# Side-chain swaps in a minibinder against a Bacillota zinc peptidase

The target was a zinc peptidase from Bacillota, possibly one domain of a larger protein. Its site combined a patch of β-strands with neighboring loops, presenting aromatic and aliphatic side chains alongside charged ones. All structures and binding outcomes described here were computed, and none was measured in an assay.

Target sequence: MKELIHQLVRKYRTNCPFDIAKALGIHIRYCDLGSTTKGLYYHKLRRRFIVIHNGLTPEWERFVCAHELGHDRLHKGISRFFMEEHSYFSSGKFEQQANRFAVLLLSAGNPPLADETLDHYLPRIGLPKETALFFDHKTEQ

Starting design, a helical minibinder of 79 residues: PSKKEVKRIAKKALKELEKKFQALAKKGLTPDQFLGAMFQEMMAMLKDLRDNHGISEDDLEDIGQDALDIAFDVFEANQ

The two are predicted to dock like this:
């Protein structure tokens, strides 16, 4: 997974998931997805969409966009919802991979400092505190 | 429900869902409002199938994919 992130960042000269998605021809839309869904990824034939819930903080919008982009890169041809409760379209394996993709992309080029805890690191790089669960402590700390 | 009953229930539910999507297309909504309204109808349908028809999570995933296909077909047809 780290090699894929490195190739994406190098190719598009950014770790911004919105810029990468646009360069890939993925449509980004914002709408009310209700209280249980933060985003979704749709792919059929040549049509690809990332839909982001319109009530999110900027940090959550970035994470959700990166998470759904992870579905495009890792799970091509499969539509997925990003849902906190995992009630309808959850695959624990696929969602875990997309979460890991998101934190690796968004942390690319800005690793933790030597003694930095996740409590300090995540706000510094603009990630929600809840994404601490998706970091591999052995790899970066 | 049996595999045959799931297919029958799903076919009827998806047909009714598409009718609701077509009605939403006529309300003069913005594209984002239209997409959000279709998503709400889809989630209501999936909840009803789970709660009132006992349809499994695996079958709901398949039905949900069909519902998304309908939603984005209707969405793009009305752009």
């Amino acid at each position: 997974m780290k090699e894929l992130i490195h190739q994406l960042v190098r190719k598009y000269r950014t770790n911004c998931p919105f810029d990468i998605a646009k360069a890939l021809g993925i449509h980004i839309r914002y709408c009310d997805l209700g209280s249980t869904t933060k985003g979704l990824y749709y792919h059929k034939l040549r049509r690809r969409f990332i839909v982001i819930h319109n009530g999110l903080t900027p940090e959550w919008e970035r994470f959700v966009c990166a998470h759904e982009l992870g579905h495009d890169r890792l799970h091509k041809g499969i539509s997925r919802f990003f849902m906190e409760e995992h009630s309808y379209f959850s695959s624990g394996k696929f969602e875990q991979q997309a979460n890991r993709f998101a934190v690796l992309l968004l942390s690319a080029g800005n690793p933790p400092l030597a003694d930095e805890t996740l409590d300090h690191y995540l706000p510094r790089i603009g990630l929600p505190k809840e994404t601490a669960l998706f970091f591999d402590h052995k790899t970066e700390q | 429900p049996s595999k045959k009953e799931v297919k029958r229930i799903a076919k009827k539910a998806l047909k009714e869902l598409e009718k609701k999507f077509q009605a939403l297309a006529k309300k003069g909504l913005t594209p984002d409002q239209f997409l959000g309204a279709m998503f709400q109808e889809m989630m209501a349908m999936l909840k009803d199938l789970r709660d009132n028809h006992g349809i499994s999570e695996d079958d709901l995933e398949d039905i949900g994919q069909d519902a998304l296909d309908i939603a984005f077909d209707v969405f793009e047809a009305n752009q």

Initially, the binder's second helix laid Leu35, Phe39 and Met42 against the target's strands and loops. Its third helix placed Leu68 and Phe72 against target Tyr42, with acidic side chains reaching target Lys44, Arg47 and Arg80. Every swap was made in the binder, starting from the best design so far.

## Round 1

The predicted verdict on phenylalanine 39 to tyrosine and glutamate 76 to leucine was improved binding over the starting design. Tyr39, in the second helix, kept the ring's contacts with target Leu33, Thr37 and Leu40 and added a hydrogen bond to Thr37. In the third helix, Leu76 still touched target Arg47, but the salt bridges from binder positions 73 and 76 to that arginine disappeared. The new hydroxyl plausibly helped, although its contribution was not isolated. Both swaps were carried forward.

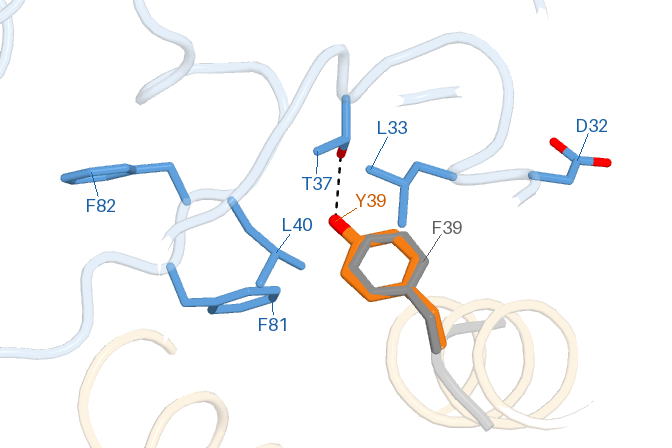
Phenylalanine 39 to tyrosine beside target Leu33, Thr37 and Leu40, with the old side chain gray, the new one orange and target residues blue. In every panel, a dashed line is a polar contact in that particular model; the discussion ignores those that don't recur across predictions.

## Round 2

All told, the variant combining proline 31 to glutamine, glycine 36 to leucine, glutamine 40 to leucine and leucine 60 to tryptophan was predicted to bind far more weakly. It could not be placed reliably on the target. Binder Gln40 had hydrogen-bonded to the backbone of target Asp32, which a leucine side chain cannot do. Added bulk at Gly36, close to target Cys31, or at Leu60, against target Met83, may also have interfered.

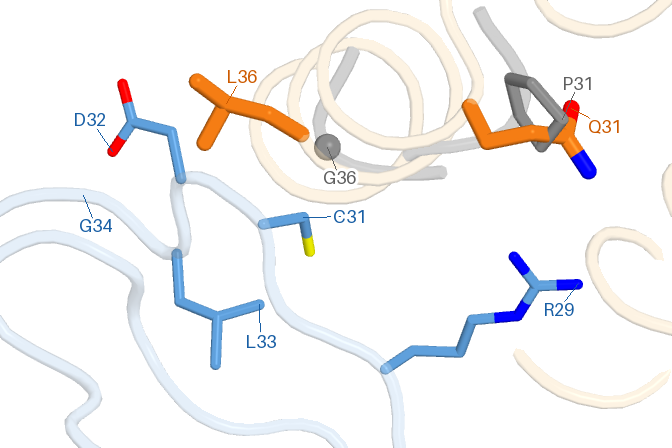
Proline 31 to glutamine and glycine 36 to leucine, laid onto the earlier pose near target Arg29, Cys31 and Asp32.

## Round 3

With leucine 35 to tyrosine, glutamine 40 to asparagine, phenylalanine 72 to threonine and leucine 76 to aspartate, the modeled complex suggested much looser binding. No dependable pose emerged. Binder Phe72 had covered target Leu40, Tyr42 and Phe49, and Leu35 had rested against target Cys31 and Val51. Making both positions more polar, while shortening the hydrogen-bonding side chain at 40, may have disturbed both helices' contacts at once.

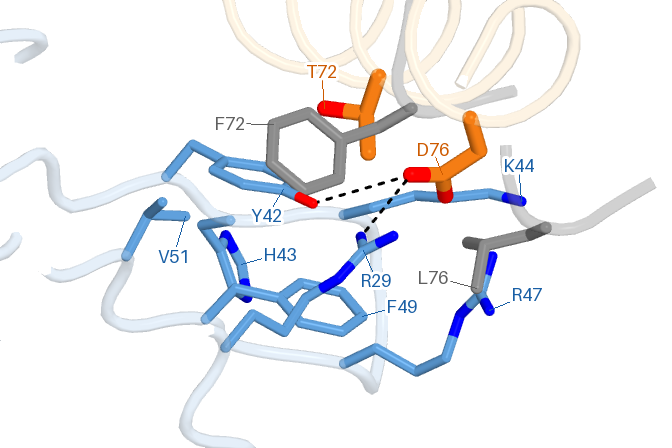
Phenylalanine 72 to threonine and leucine 76 to aspartate near target Tyr42, Arg47 and Phe49.

## Round 4

Glutamine 22 to glutamate and glutamate 57 to lysine likely made a tighter binder, according to the prediction. Position 22, in the first helix, had no lasting target contact before or after. In the third helix, the charge reversal gave previously unengaged position 57 a salt bridge with target Glu84. Binder Asp62 also paired with target Arg80, and Glu61 met target Phe81 and Phe82, although Met43 left target Met83. A better charge match with this loop was a plausible explanation. Both swaps were retained.

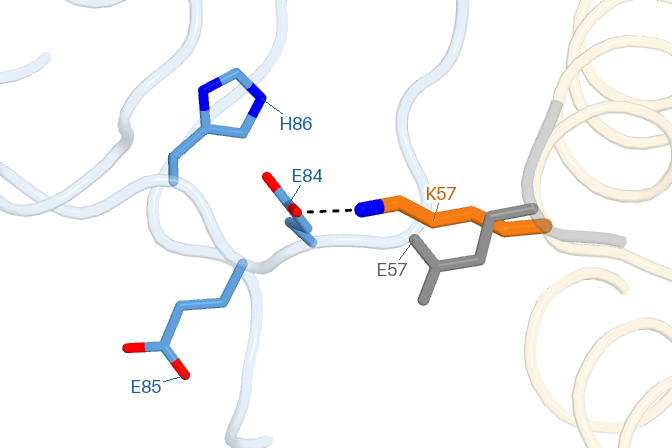
Glutamate 57 to lysine beside target Glu84, Glu85 and His86.

## Round 5

When introduced into this binder, glutamine 40 to methionine and aspartate 69 to proline severely impaired predicted binding. The variant's placement was uncertain. The swaps removed the groups through which binder Gln40 had hydrogen-bonded to target Asp32, and binder Asp69 to target Tyr42. Proline, lacking a backbone amide hydrogen, may also have distorted the third helix.

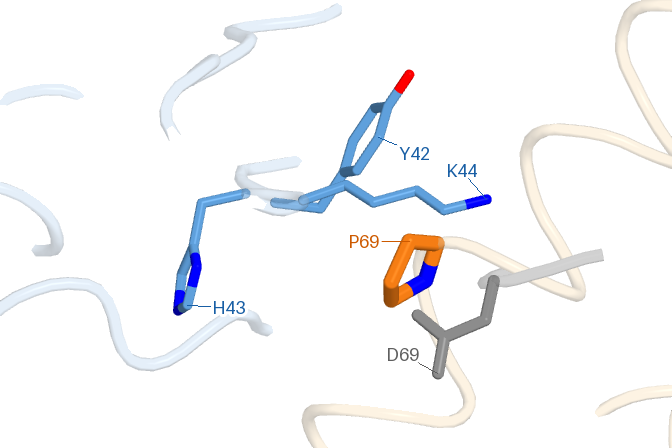
Aspartate 69 to proline near target Tyr42, His43 and Lys44.

## Round 6

For proline 31 to phenylalanine and aspartate 32 to serine, the computed verdict was sharply reduced binding. No credible arrangement of the complex was found. Binder Asp32 had formed a salt bridge with target Arg29 and touched target Tyr30, while Pro31 only grazed Arg29. Losing that negative charge, or adding a large ring beside it, could have unsettled this end of the second helix.

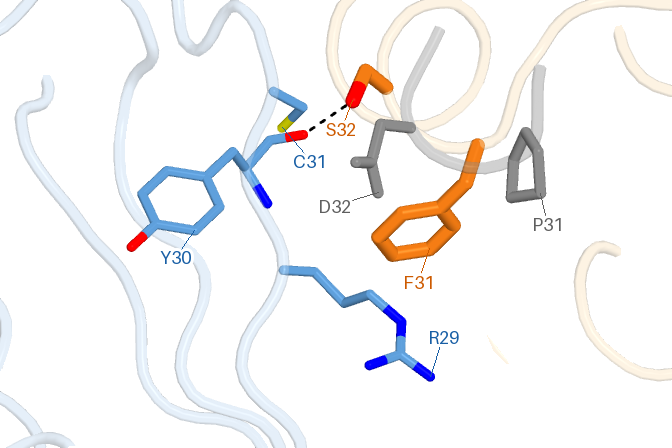
Aspartate 32 to serine and proline 31 to phenylalanine near target Arg29, Tyr30 and Cys31.

## Round 7

Overall, the variant with aspartate 32 to glutamate and phenylalanine 72 to leucine was expected to bind much more weakly. It too lacked a reliable pose. Glutamate preserved the charge facing target Arg29, and leucine preserved the hydrophobicity facing target Leu40, Tyr42 and Phe49. Length or shape therefore seemed to matter at one or both positions.

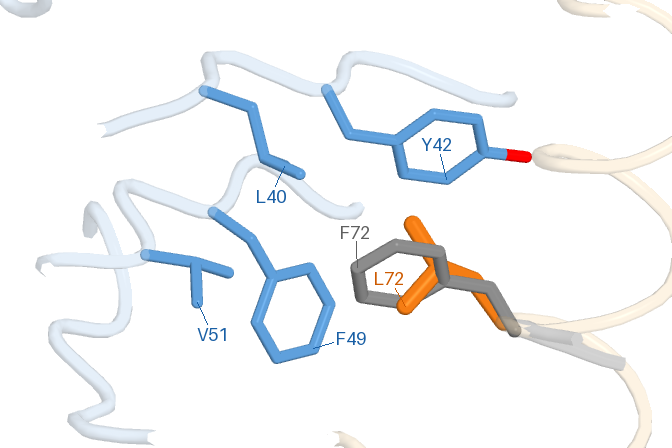
Phenylalanine 72 to leucine among target Leu40, Tyr42, Phe49 and Val51.

## Round 8

Modeling suggested that lysine 57 to methionine and aspartate 58 to arginine left binding about unchanged. Met57 traded the salt bridge with target Glu84 for packing against Met83 and Glu84. Arg58 lost the aspartate's faint contact with target Arg80, and binder Glu61 lost its salt bridge to that arginine. The new packing may have offset these losses, so a positive charge at 57 did not appear essential. Neither swap was kept.

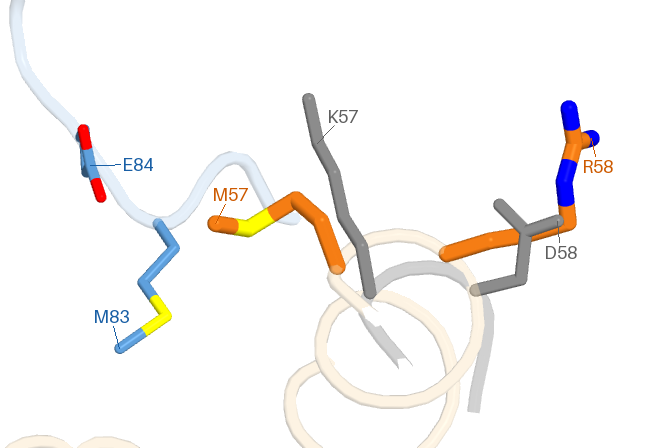
Lysine 57 to methionine and aspartate 58 to arginine, shown with target Met83 and Glu84.

## Round 9

Proline 31 to alanine, aspartate 32 to asparagine, glycine 36 to tryptophan and leucine 68 to phenylalanine likely produced a far looser binder. The prediction gave no trustworthy pose. Asparagine removed the charge that had paired with target Arg29. Large rings may also have caused crowding at position 36, near target Cys31, and at 68, where leucine had fitted against target Tyr42 and Phe81.

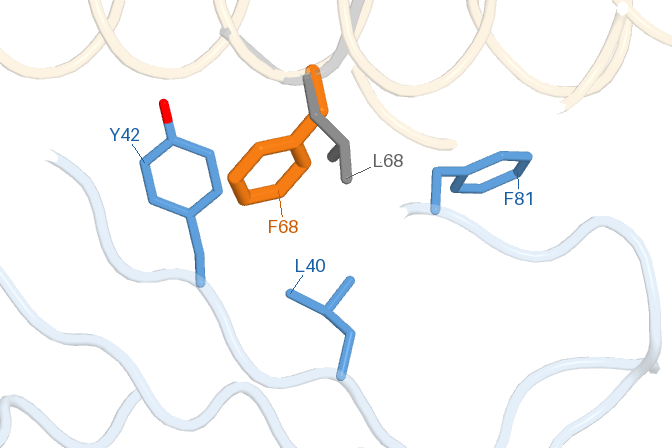
Leucine 68 to phenylalanine, laid onto the earlier pose near target Leu40, Tyr42 and Phe81.

## Round 10

Introducing leucine 35 to tyrosine and leucine 68 to glutamine greatly impaired modeled binding. The binder adopted a different pose. Tyr35 lay against target Phe81 and Phe82, where Leu35 had contacted Arg29, Cys31 and Val51. Gln68 hydrogen-bonded to the backbone of target Phe81 and Phe82, replacing the leucine's packing against Tyr42 and Phe81. These new polar contacts apparently could not make up for the original hydrophobic fit.

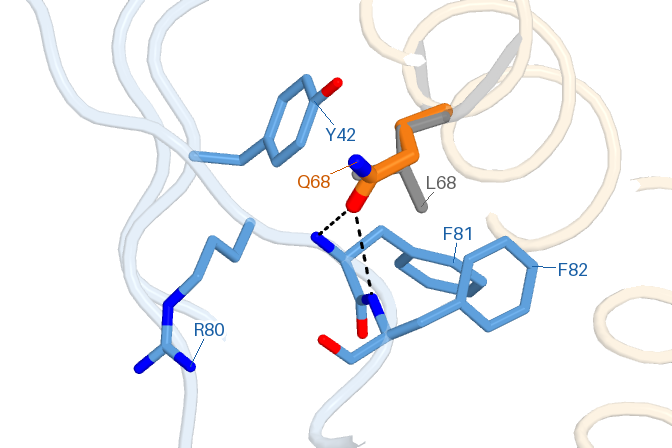
Leucine 68 to glutamine near target Tyr42, Phe81 and Phe82, with the old binder laid onto the new pose.

## Round 11

The predicted verdict on tyrosine 39 to threonine and phenylalanine 72 to tyrosine was greatly reduced binding. The complex had no well-defined geometry. Threonine retained a hydroxyl but lacked the ring that had spanned target Leu33, Thr37, Leu40 and Phe81. Tyr72 added a polar group where phenylalanine had met a largely hydrophobic patch. Either could have been responsible.

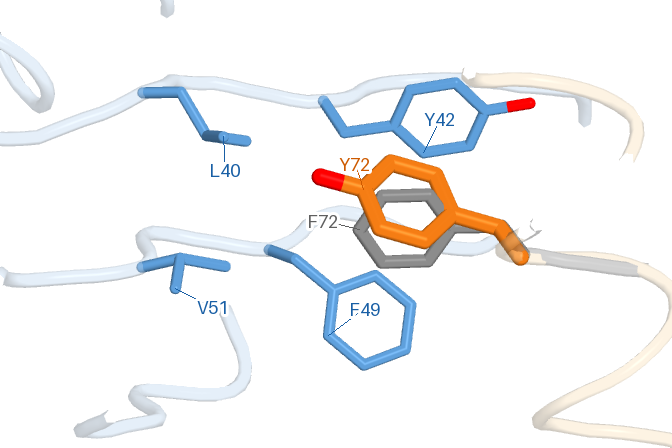
Phenylalanine 72 to tyrosine, laid onto the earlier pose among target Leu40, Tyr42, Phe49 and Val51.

## Round 12

Taken together, leucine 46 to tyrosine and leucine 60 to valine gave a variant predicted to bind more weakly. Both leucines had touched target Met83, and Leu46 had also reached Phe81, whereas neither replacement held a stable contact. Binder Met43 and Glu61 lost Phe81 as well, and Glu61 lost its salt bridge to target Arg80. Leucine's size and shape seemed better suited to this loop.

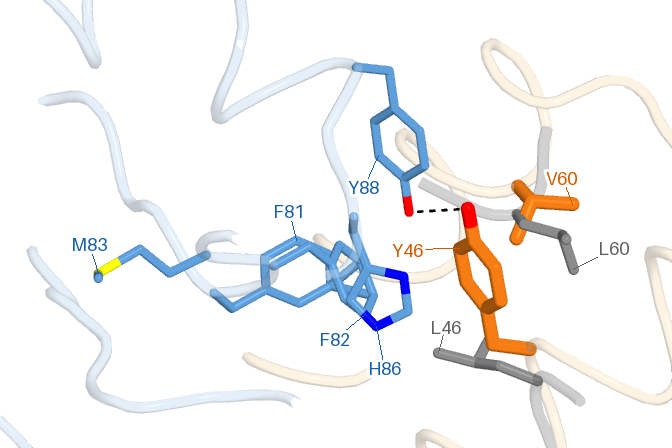
Leucine 46 to tyrosine and leucine 60 to valine near target Phe81, Phe82 and Met83.

## Round 13

For glutamate 61 to asparagine, glycine 64 to serine, phenylalanine 72 to valine and phenylalanine 75 to aspartate, the modeled complex indicated looser binding. Asn61 lost the glutamate's contacts with target Arg80, Phe81 and Phe82. Val72 still met target Tyr42 and Phe49 but no longer reached Leu40. Ser64 settled against target Phe81 and Asp75 formed a salt bridge with target Arg29, yet these gains apparently fell short. A defined pose was thus possible without a ring at 72.

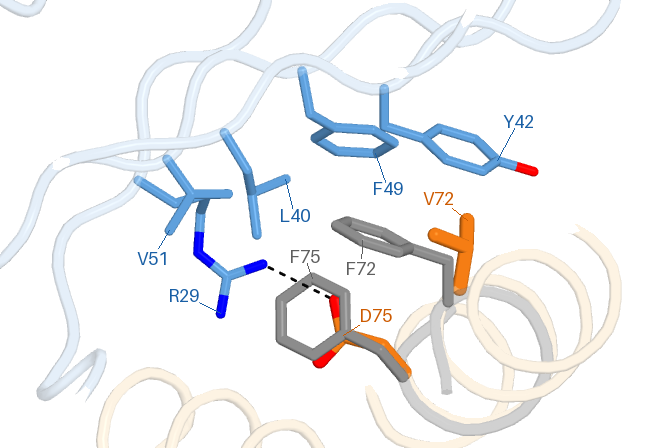
Phenylalanine 72 to valine and phenylalanine 75 to aspartate near target Arg29, Leu40, Tyr42 and Phe49.

## Round 14

Lysine 27 to glutamine, threonine 30 to serine, alanine 67 to glycine and valine 74 to methionine likely made the binder tighter in the computed complex. These positions, in the first helix, the following loop and the third helix, had no persistent target contact before or after. Elsewhere, binder Gln40 gained target Leu33 and Gly34, binder Asp32 shifted from target Tyr30 to Cys31, and Leu35 lost target Arg29 and Val51. The contacts did not clearly explain the gain. All four swaps were carried forward.

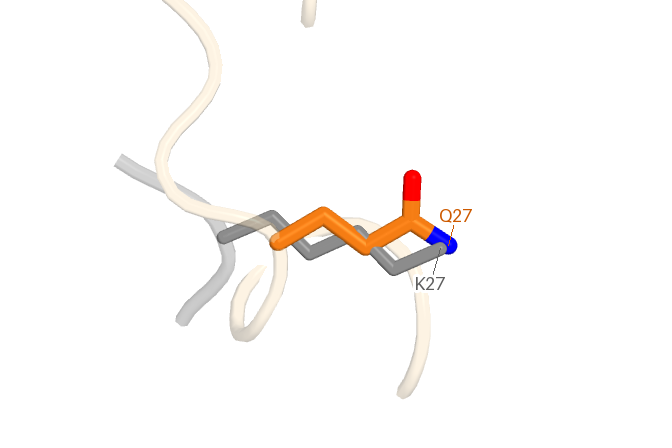
Lysine 27 to glutamine, with no target residue close enough to be drawn.

## Round 15

In this binder, aspartate 62 to glutamate, leucine 68 to methionine, phenylalanine 72 to tyrosine and glutamine 79 to leucine strongly impaired predicted binding. Glu62 lost the salt bridge with target Arg80, Met68 kept target Phe81 but lost Tyr42, and Tyr72 lost target Leu40. Terminal position 79 only brushed target Arg29 in either form. Several chemically mild changes thus appeared to erode the third helix's fit together.

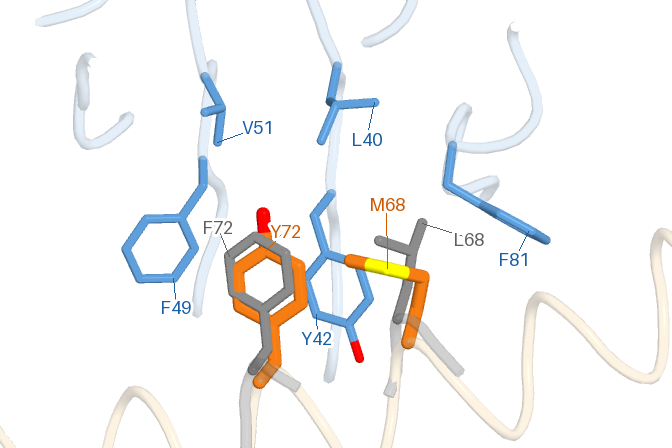
Phenylalanine 72 to tyrosine and leucine 68 to methionine near target Leu40, Tyr42, Phe49 and Phe81.

## Round 16

The computed verdict on aspartate 32 to tyrosine and glutamate 61 to aspartate was much weaker binding. Tyr32 leaned on target Tyr30 but gave up the salt bridge with Arg29. Asp61 preserved contacts with target Phe81, Phe82 and the Met83 backbone but lost the salt bridge with Arg80, probably because it was shorter. Binder Gln40 also lost its hydrogen bond to the side chain of target Asp32.

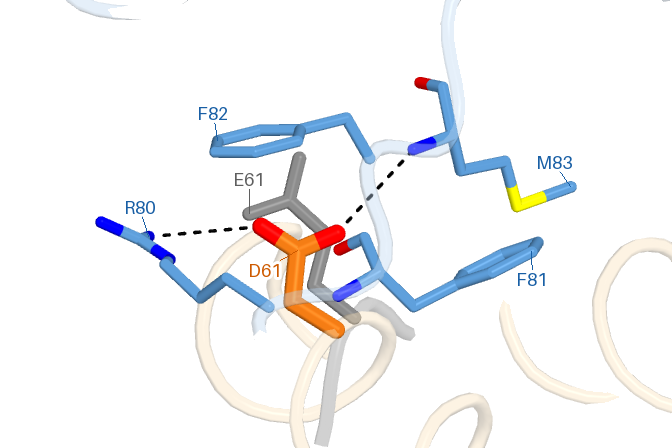
Glutamate 61 to aspartate beside target Arg80, Phe81, Phe82 and Met83.

## The final design and the target's preferences

The best design overall came from round 14 and carried the swaps from rounds 1, 4 and 14. It was predicted to bind far better than the start, with a confidently modeled interface.

Final design: PSKKEVKRIAKKALKELEKKFEALAKQGLSPDQFLGAMYQEMMAMLKDLRDNHGISKDDLEDIGQDGLDIAFDMFLANQ

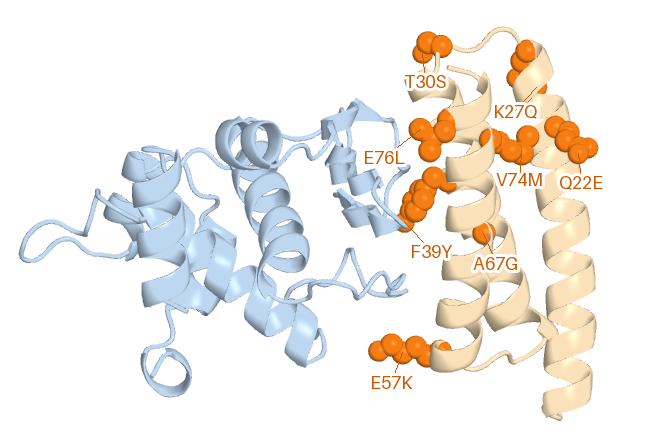
The whole final complex, with the target pale blue, the binder pale orange and side chains that differ from the start as orange spheres.

Because swaps always came in groups, preferences at single positions remained inferences. The predictions favored a hydrophobic center: binder Tyr39 against target Leu33 and Leu40, with a hydrogen bond to Thr37, and binder Phe72 across target Leu40, Tyr42 and Phe49. Leucines at binder positions 35 and 68 flanked these rings, while Met42, Met43 and Leu46 covered target Phe81.

Around that center, the predictions favored polar side chains of matching charge and reach. Binder Asp32 paired with target Arg29, Gln40 with target Asp32, Glu61 and Asp62 with target Arg80, and Asp69 with target Tyr42 and Lys44. Near target Glu84, either lysine or methionine appeared workable at binder position 57.

The predictions argued against bulk at binder Gly36, proline within the third helix, and replacing Leu35, Leu68 or Phe72. Every variant that altered binder Asp32, Gln40 or Glu61 also fared worse, even when the replacement was chemically similar.